A phenylalanine set in a run of lysines is the most distinctive residue of this site: a greasy aromatic ring on a helix that is otherwise strongly positive. It belongs to a bacterial 5'-deoxynucleotidase, the target, and the binder is a small helical protein of 81 residues. Every structure and every binding outcome here is computed, and none has been measured.

Target, 5'-deoxynucleotidase: MKKILDFLIEVGKLKGRERRGWLIHNIPEKETTASHSFRLALLVWLLAKKKGELNIEKVLKMALIHDICEVYTWDETPYDPLIPRDVKKRDEIEKVLDKWPTFSMEDKKRKGKKKFAREYKSLQKLLAILPKESQREFQMLWLEFEQGKSKEGRFVRQADKMESYLQGMEYWKKYGKIRYKLWARWAKEIFDDSVFIEFLREVDERFQNRRTQKKKRPVKPLSSKSVRKA
Binder, starting design: MKSPKEVAEEVAMIVLGGDLVSGALLVVMAMGKFSDDEQKDFLKQLKKELKKMKEEADSEESEMAVEDMEYLVEVVEDEMN

Predicted starting complex, target first:
Amino acid sequence: MKKILDFLIEVGKLKGRERRGWLIHNIPEKETTASHSFRLALLVWLLAKKKGELNIEKVLKMALIHDICEVYTWDETPYDPLIPRDVKKRDEIEKVLDKWPTFSMEDKKRKGKKKFAREYKSLQKLLAILPKESQREFQMLWLEFEQGKSKEGRFVRQADKMESYLQGMEYWKKYGKIRYKLWARWAKEIFDDSVFIEFLREVDERFQNRRTQKKKRPVKPLSSKSVRKA
Amino acid sequence: MKSPKEVAEEVAMIVLGGDLVSGALLVVMAMGKFSDDEQKDFLKQLKKELKKMKEEADSEESEMAVEDMEYLVEVVEDEMN
């Protein structure tokens, strides 16, 4: 019981961990890691149930723990070292974002490996509080999510991006346009599971029609590329 | 099922292919199944594979694989302590 309590106290820090991906959009009320993980868990529960043929307990556990390493590290973007700390410099942020596809594939691989090593080290530090048998369960779930090759891993990775997309649309509605076209382009390339493609259409209809087409309800088809990506 | 030597060789092949995450997954699965004696042998075999990889490294890709294997050896050492 003592080890479980110690772990839960430490994980409770996620309630105050702001998700850094929103910094480049100048959002005053930033989502936390804990609030993201809560809604992600609900999203995977409902959509996995609708999809069928997934281990619901596994996707729920995976969603809850996928970002727990953020107790000791923050979710960084490749642009974090390039972004000015002064948010008044929005033109510079936009220049960095416009250059997003300019990183070489080799640079992206090396940065991704360094990020993985940092996050896994932080995960090990956090999990060391738990008994070893419990540590392995968390490690395996986290690694399956990071690997993204199993049906559950692929599903939760897409769900993670969908939760972020929904949050971005909510911020766009509340604070105005930030980078809507960039988000829409990434969504077309990320989602290839029919349940997420269907859900994406519903999100787009809800937020686009309310802001741009008051009495019309056009449904924009998603690109076929989004259907094939895991 | 598979011996510590066989698993260490498989980890090395995966890492040389550039897939650190899959290598880490295999390491964690193996450590969960191996006895204490098998874990010691596994670490020994991983270090042997790392040494061979260092001696044969001749490209940026193979040097990155060496770094990845060094990291996985640390993972095993940390778990055994």

The phenylalanine is the target's Phe116. Its helix also carries Arg110, Lys113, Ala117, Tyr120, Lys121 and Gln124, and neighbouring helices add Lys132, Arg136, Gln139, Met140 and Leu143. The starting design has no reliable predicted placement on this surface. Each trial changes the best design so far, called the reference, and a mutation is kept only if it is predicted to improve binding.

Q: Does the V28D variant weaken or strengthen the predicted association of the binder with the target?
A: It is predicted to weaken it, so the starting design remains the reference. Val28 lies on the binder's helix 2. Neither valine nor aspartate is placed dependably against the target, so contacts can't explain the result. One possible reason is that a charged side chain replaces a nonpolar one that would be better suited to packing.

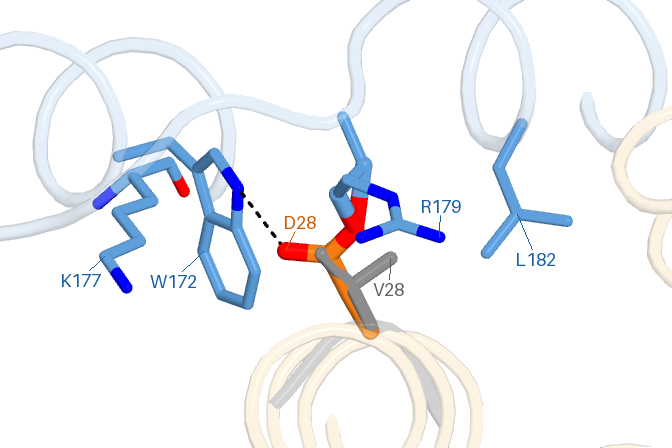
Close-up of V28D with the old binder laid onto the new pose: old side chain gray, new one orange, and the target's Trp172, Lys177, Arg179 and Leu182 blue. Throughout, dashed lines are the polar contacts of just the one model drawn; a bond that most other predictions lack is treated as absent in the text.

Q: Relative to the reference, is the M64E variant predicted to be a tighter or a looser binder of the target?
A: Tighter, by prediction, and M64E is carried forward. Position 64 is on the binder's helix 4. Met64 has no dependable placement in the starting design, while Glu64 comes just within reach of the target's Arg110 and Lys113. The contact is slight, but a negative side chain plausibly suits this positive patch better than a neutral methionine.

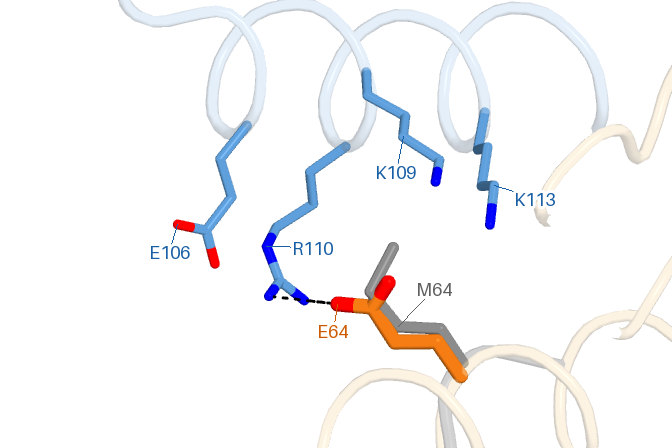
Close-up of M64E, with the target's Glu106, Lys109, Arg110 and Lys113 drawn.

Q: Summarise the predicted binding consequence of the E79N variant for the target.
A: Enhanced binding is predicted, and E79N joins M64E in the reference. Glu79, near the end of helix 4, forms a salt bridge with the target's Arg136. Asn79 gives that up, but its backbone hydrogen-bonds to Arg136 and its side chain to Gln139. Nearby, Asp78 gains a backbone hydrogen bond to Lys132, Val28 now packs against Arg136, and Ala24 moves from Phe116 to Leu143. The gain may come from asparagine being a neutral, polar partner for glutamine, though the wider shift could contribute as much.

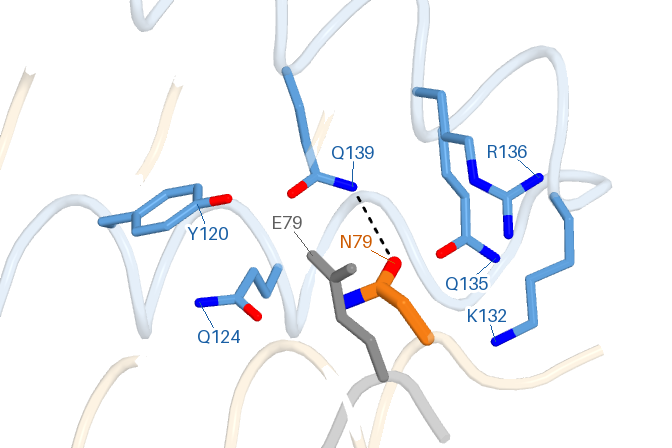
Close-up of E79N, with the target's Tyr120, Gln124, Lys132, Gln135, Arg136 and Gln139 drawn.

Q: Claim: the E64A variant and the reference are predicted to bind the target about equally. True or false?
A: False; the variant is predicted to bind worse, and Glu64 stays. In the reference, Glu64 forms a salt bridge with the target's Lys113. Ala64 makes no lasting contact. Tyr71, further along helix 4, also loses its hydrogen bond to the backbone of Ala117 and its packing there, while Asn79 trades Gln139 for Arg136. The likeliest reason is the loss of a negative charge opposite a lysine.

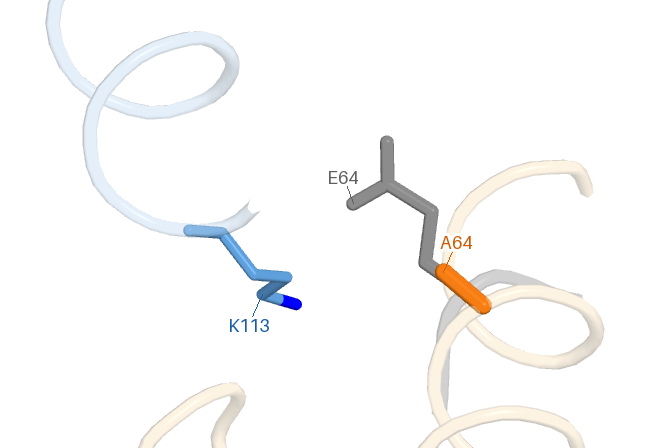
Close-up of E64A, with the target's Lys113 drawn.

Q: What's the predicted verdict on F34Y?
A: Neutral. Predicted binding is unchanged, and the reference keeps Phe34. This loop residue makes no lasting contact with the target as either phenylalanine or tyrosine, which fits the flat result. The one change seen is distant: the side chain of Asn79 hydrogen-bonds to Arg136 instead of Gln139, with no evident effect on the prediction.

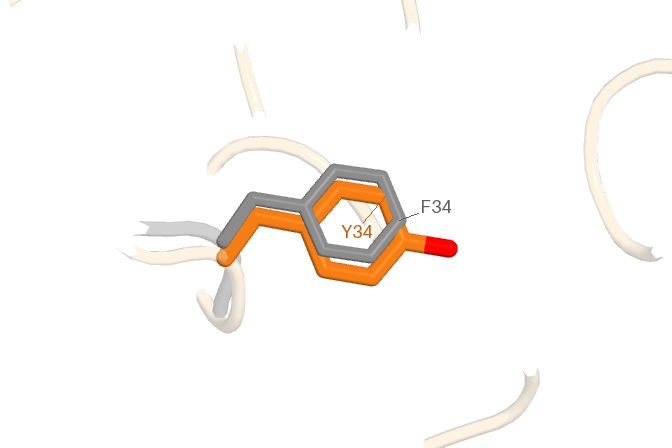
Close-up of F34Y, old side chain gray and new one orange, with no target residue near enough to be drawn.

Q: Does the D19S variant weaken or strengthen the predicted association of the binder with the target?
A: It is predicted to weaken it greatly, and Asp19 is retained. Asp19 sits in the loop before helix 2 and forms a salt bridge with the target's Lys149. With serine there, the binder no longer has a trustworthy placement. Serine is polar but uncharged, so it can't replace that ionic pairing, which probably accounts for at least part of the loss.

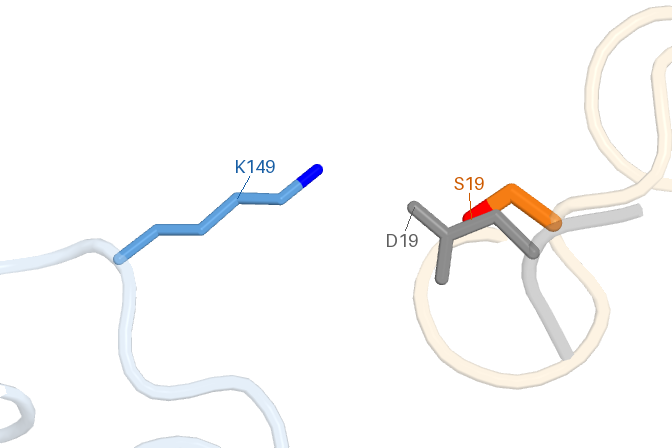
Close-up of D19S with the variant laid onto the earlier design's pose, and the target's Lys149 drawn.

Q: Relative to the reference, is the L20A variant predicted to be a tighter or a looser binder of the target?
A: Much looser, by prediction, so Leu20 stays. It opens helix 2 and packs against the target's Phe116. Ala20 still touches that ring, but with a much smaller side chain, and this loss of nonpolar surface is a reasonable explanation. Helix 4 suffers too: Asp68 loses its salt bridge with Lys113, and Tyr71 loses its hydrogen bond and packing at Ala117.

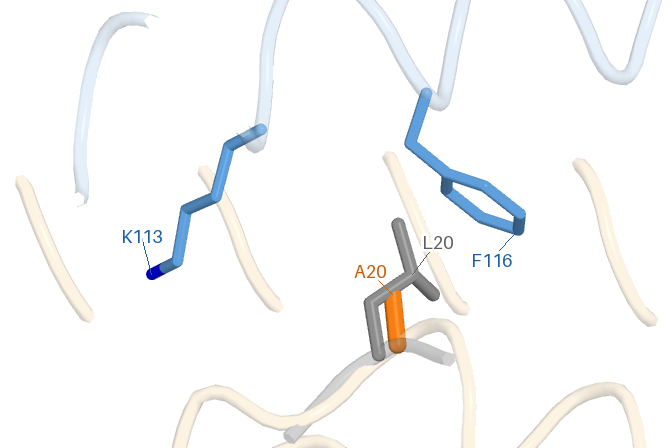
Close-up of L20A, with the target's Lys113 and Phe116 drawn.

Q: Summarise the predicted binding consequence of the L20Q variant for the target.
A: Greatly reduced binding is predicted, and the reference is unchanged. Leu20 again starts out packed on Phe116, but with Gln20 the model offers no dependable arrangement of the two proteins. Glutamine is longer than alanine yet polar, so size alone doesn't rescue the position; a polar group is probably a poor match for the phenylalanine ring.

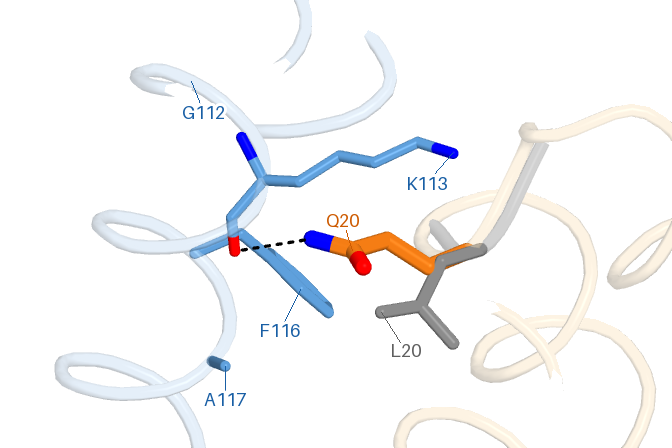
Close-up of L20Q, with the target's Gly112, Lys113, Phe116 and Ala117 drawn.

Q: Claim: the L20Y variant and the reference are predicted to bind the target about equally. True or false?
A: False; the variant is predicted to bind far worse, and Leu20 is kept once more. Leucine's packing on Phe116 is replaced by a tyrosine whose placement can't be relied on. An aromatic partner for an aromatic ring might sound attractive, but tyrosine is bulkier than leucine and carries a hydroxyl, and one or both may be unwelcome here.

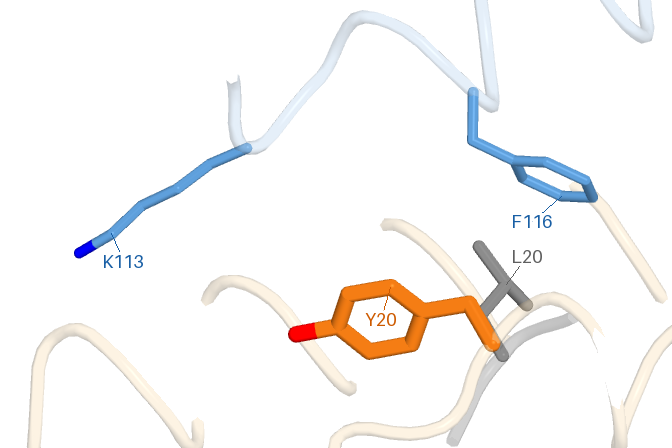
Close-up of L20Y, with the target's Lys113 and Phe116 drawn.

Q: What's the predicted verdict on A24G?
A: Strongly unfavourable, with much weaker binding predicted; Ala24 remains. It lies one helical turn after Leu20 and packs on the target's Leu143. Gly24 leaves the complex without a credible placement. Glycine has no side chain to pack and also favours helices less than alanine does, so either effect could be responsible.

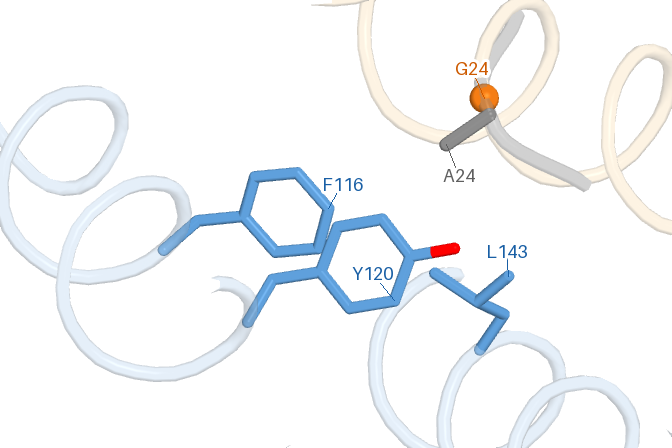
Close-up of A24G with the variant laid onto the earlier design's pose, and the target's Phe116, Tyr120 and Leu143 drawn.

Q: Does the D68V variant weaken or strengthen the predicted association of the binder with the target?
A: It is predicted to weaken it, so the reference keeps Asp68. This helix 4 residue forms a salt bridge with the target's Lys113; Val68 packs on Ala117 instead. Ala24 gains packing on Tyr120, Val75 on Gln124 and Tyr71 on Lys121, but Tyr71 loses both its contacts with Ala117, and Val28 leaves Arg136. The new nonpolar contacts apparently don't repay the lost charge pairing.

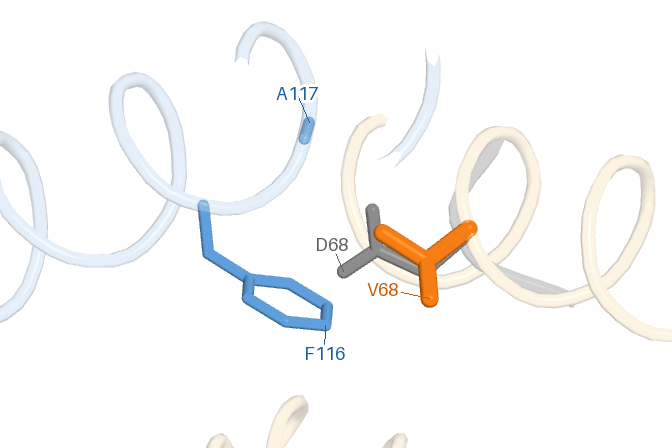
Close-up of D68V with the old binder laid onto the new pose, and the target's Phe116 and Ala117 drawn.

Q: Relative to the reference, is the M29Y variant predicted to be a tighter or a looser binder of the target?
A: Neither; predicted affinity matches the reference, which keeps Met29. On helix 2, Met29 packs on the target's Met140, and Tyr29 does the same. Both side chains are large and can offer nonpolar surface, which may be why they are interchangeable. Asn79 again switches its side-chain hydrogen bond from Gln139 to Arg136.

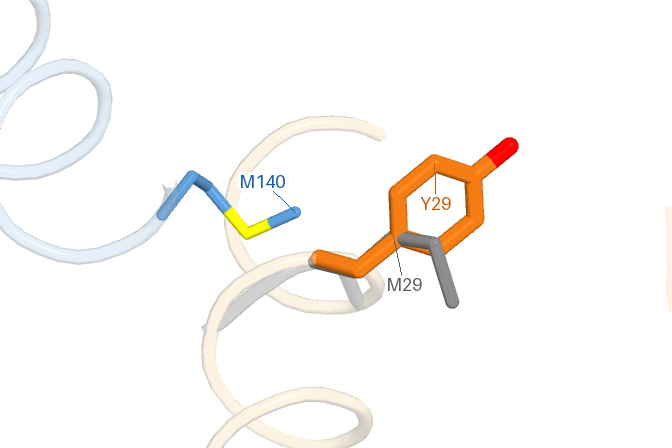
Close-up of M29Y, with the target's Met140 drawn.

Q: Summarise the predicted binding consequence of the E64Q variant for the target.
A: Reduced binding is predicted, and Glu64 stays in the reference. Its salt bridge with Lys113 dwindles to a marginal contact from Gln64. Tyr71 exchanges its contacts with Ala117 for a hydrogen bond to Gln124, while Asn79 leaves Gln139 to hydrogen-bond to and pack on Arg136. Glutamine is close to glutamate in size but has no charge, so the charge itself seems to matter here.

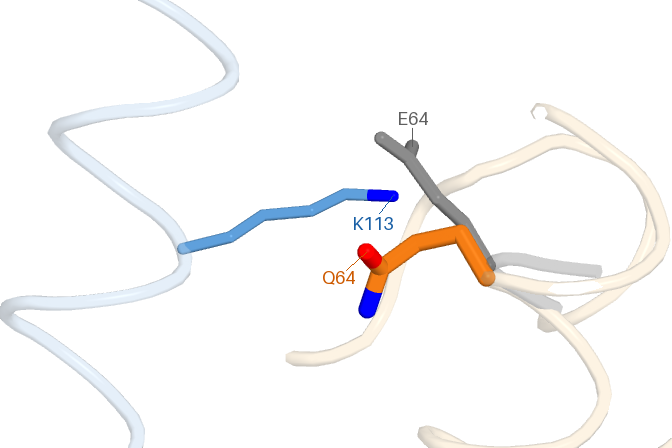
Close-up of E64Q, with the target's Lys113 drawn.

Q: Claim: the Y71F variant and the reference are predicted to bind the target about equally. True or false?
A: False; the variant is predicted to bind better, and Y71F is carried forward with M64E and E79N. Tyr71 hydrogen-bonds to the backbone of the target's Ala117 and packs on Ala117 and Tyr120. Phe71 gives up the hydrogen bond, keeps both packing contacts and adds Lys121. Elsewhere, Glu74 gains a salt bridge with Lys121, Asp78 packs on Gln124, and Ala24 returns from Leu143 to Phe116, while Val28 leaves Arg136. A less polar ring may suit this spot, but the rearranged neighbours could also contribute.

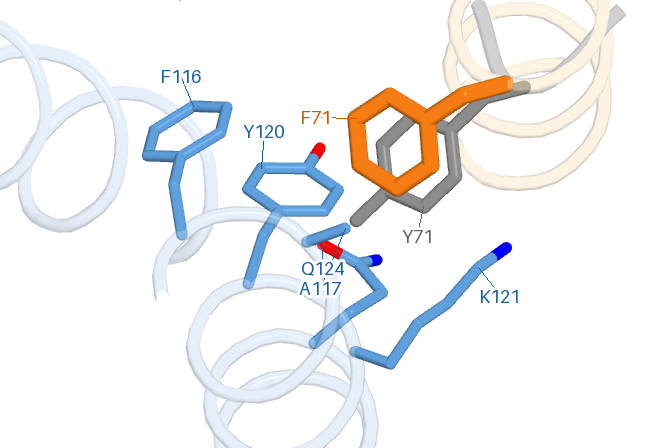
Close-up of Y71F, with the target's Phe116, Ala117, Tyr120, Lys121 and Gln124 drawn.

Q: What's the predicted verdict on E67M?
A: Neutral. Predicted binding is unchanged, and Glu67 stays. This helix 4 residue has no lasting contact with the target as glutamate or as methionine, in keeping with the result. Glu60 gains a salt bridge with the target's Arg110, but that brings no visible benefit.

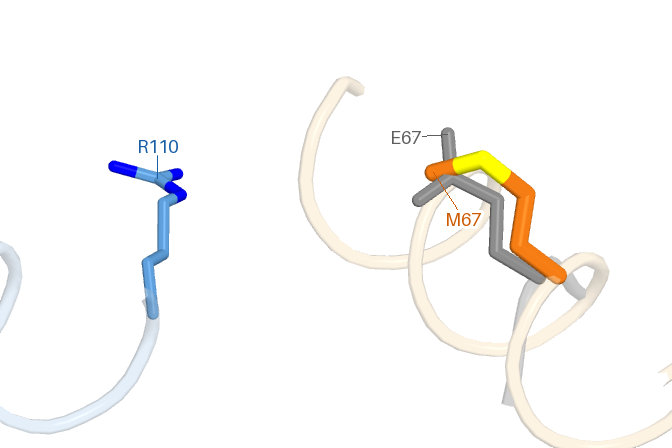
Close-up of E67M, with the target's Arg110 drawn.

The overall best is therefore the starting design with M64E/Y71F/E79N, predicted to bind far better than the start and now placed with confidence.

Binder, final design: MKSPKEVAEEVAMIVLGGDLVSGALLVVMAMGKFSDDEQKDFLKQLKKELKKMKEEADSEESEEAVEDMEFLVEVVEDNMN

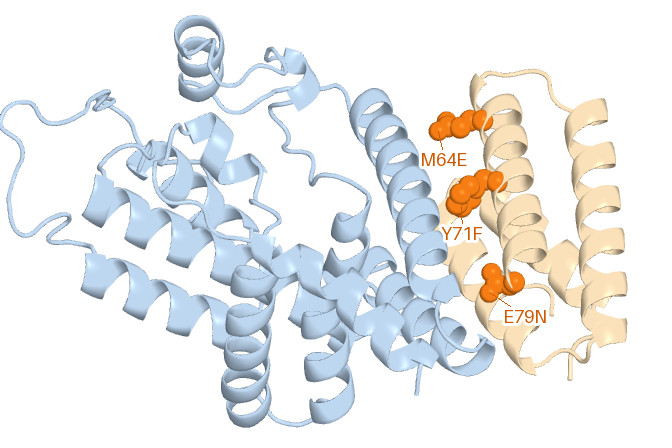
The whole final complex, target pale blue and binder pale orange, with the side chains that differ from the start shown as orange spheres.

Q: What do the predictions favor in a binder for this target?
A: They favor a nonpolar strip flanked by negative charges. On helix 2, position 20 calls for leucine against Phe116 and Lys113: alanine, glutamine and tyrosine all fare far worse. Position 24 needs at least alanine's small side chain, not glycine. Val28 packs on Gln139, Met140 and Leu143 in the final model, so a nonpolar residue looks sensible there, though aspartate was tried only before the placement was reliable. Position 29 accepts methionine or tyrosine against Met140.

Negative side chains belong opposite the lysines: Glu64 and Asp68 at Lys113, and Asp19 at Lys149. Neutral replacements tried at these positions are all predicted to weaken binding. More negative charge isn't always better, however. Asparagine is preferred to glutamate at position 79, where the final model shows a side-chain hydrogen bond to Tyr120 and a backbone one to Arg136. Glu61 also sits near the target's Glu106, a like-charge pairing best not added to.

At position 71, phenylalanine is favored over tyrosine beside Ala117, Tyr120 and Lys121, even at the cost of a hydrogen bond. Positions 34 and 67 touch nothing lasting, and the single change tried at each makes no predicted difference, so effort is better spent on the residues that meet the target.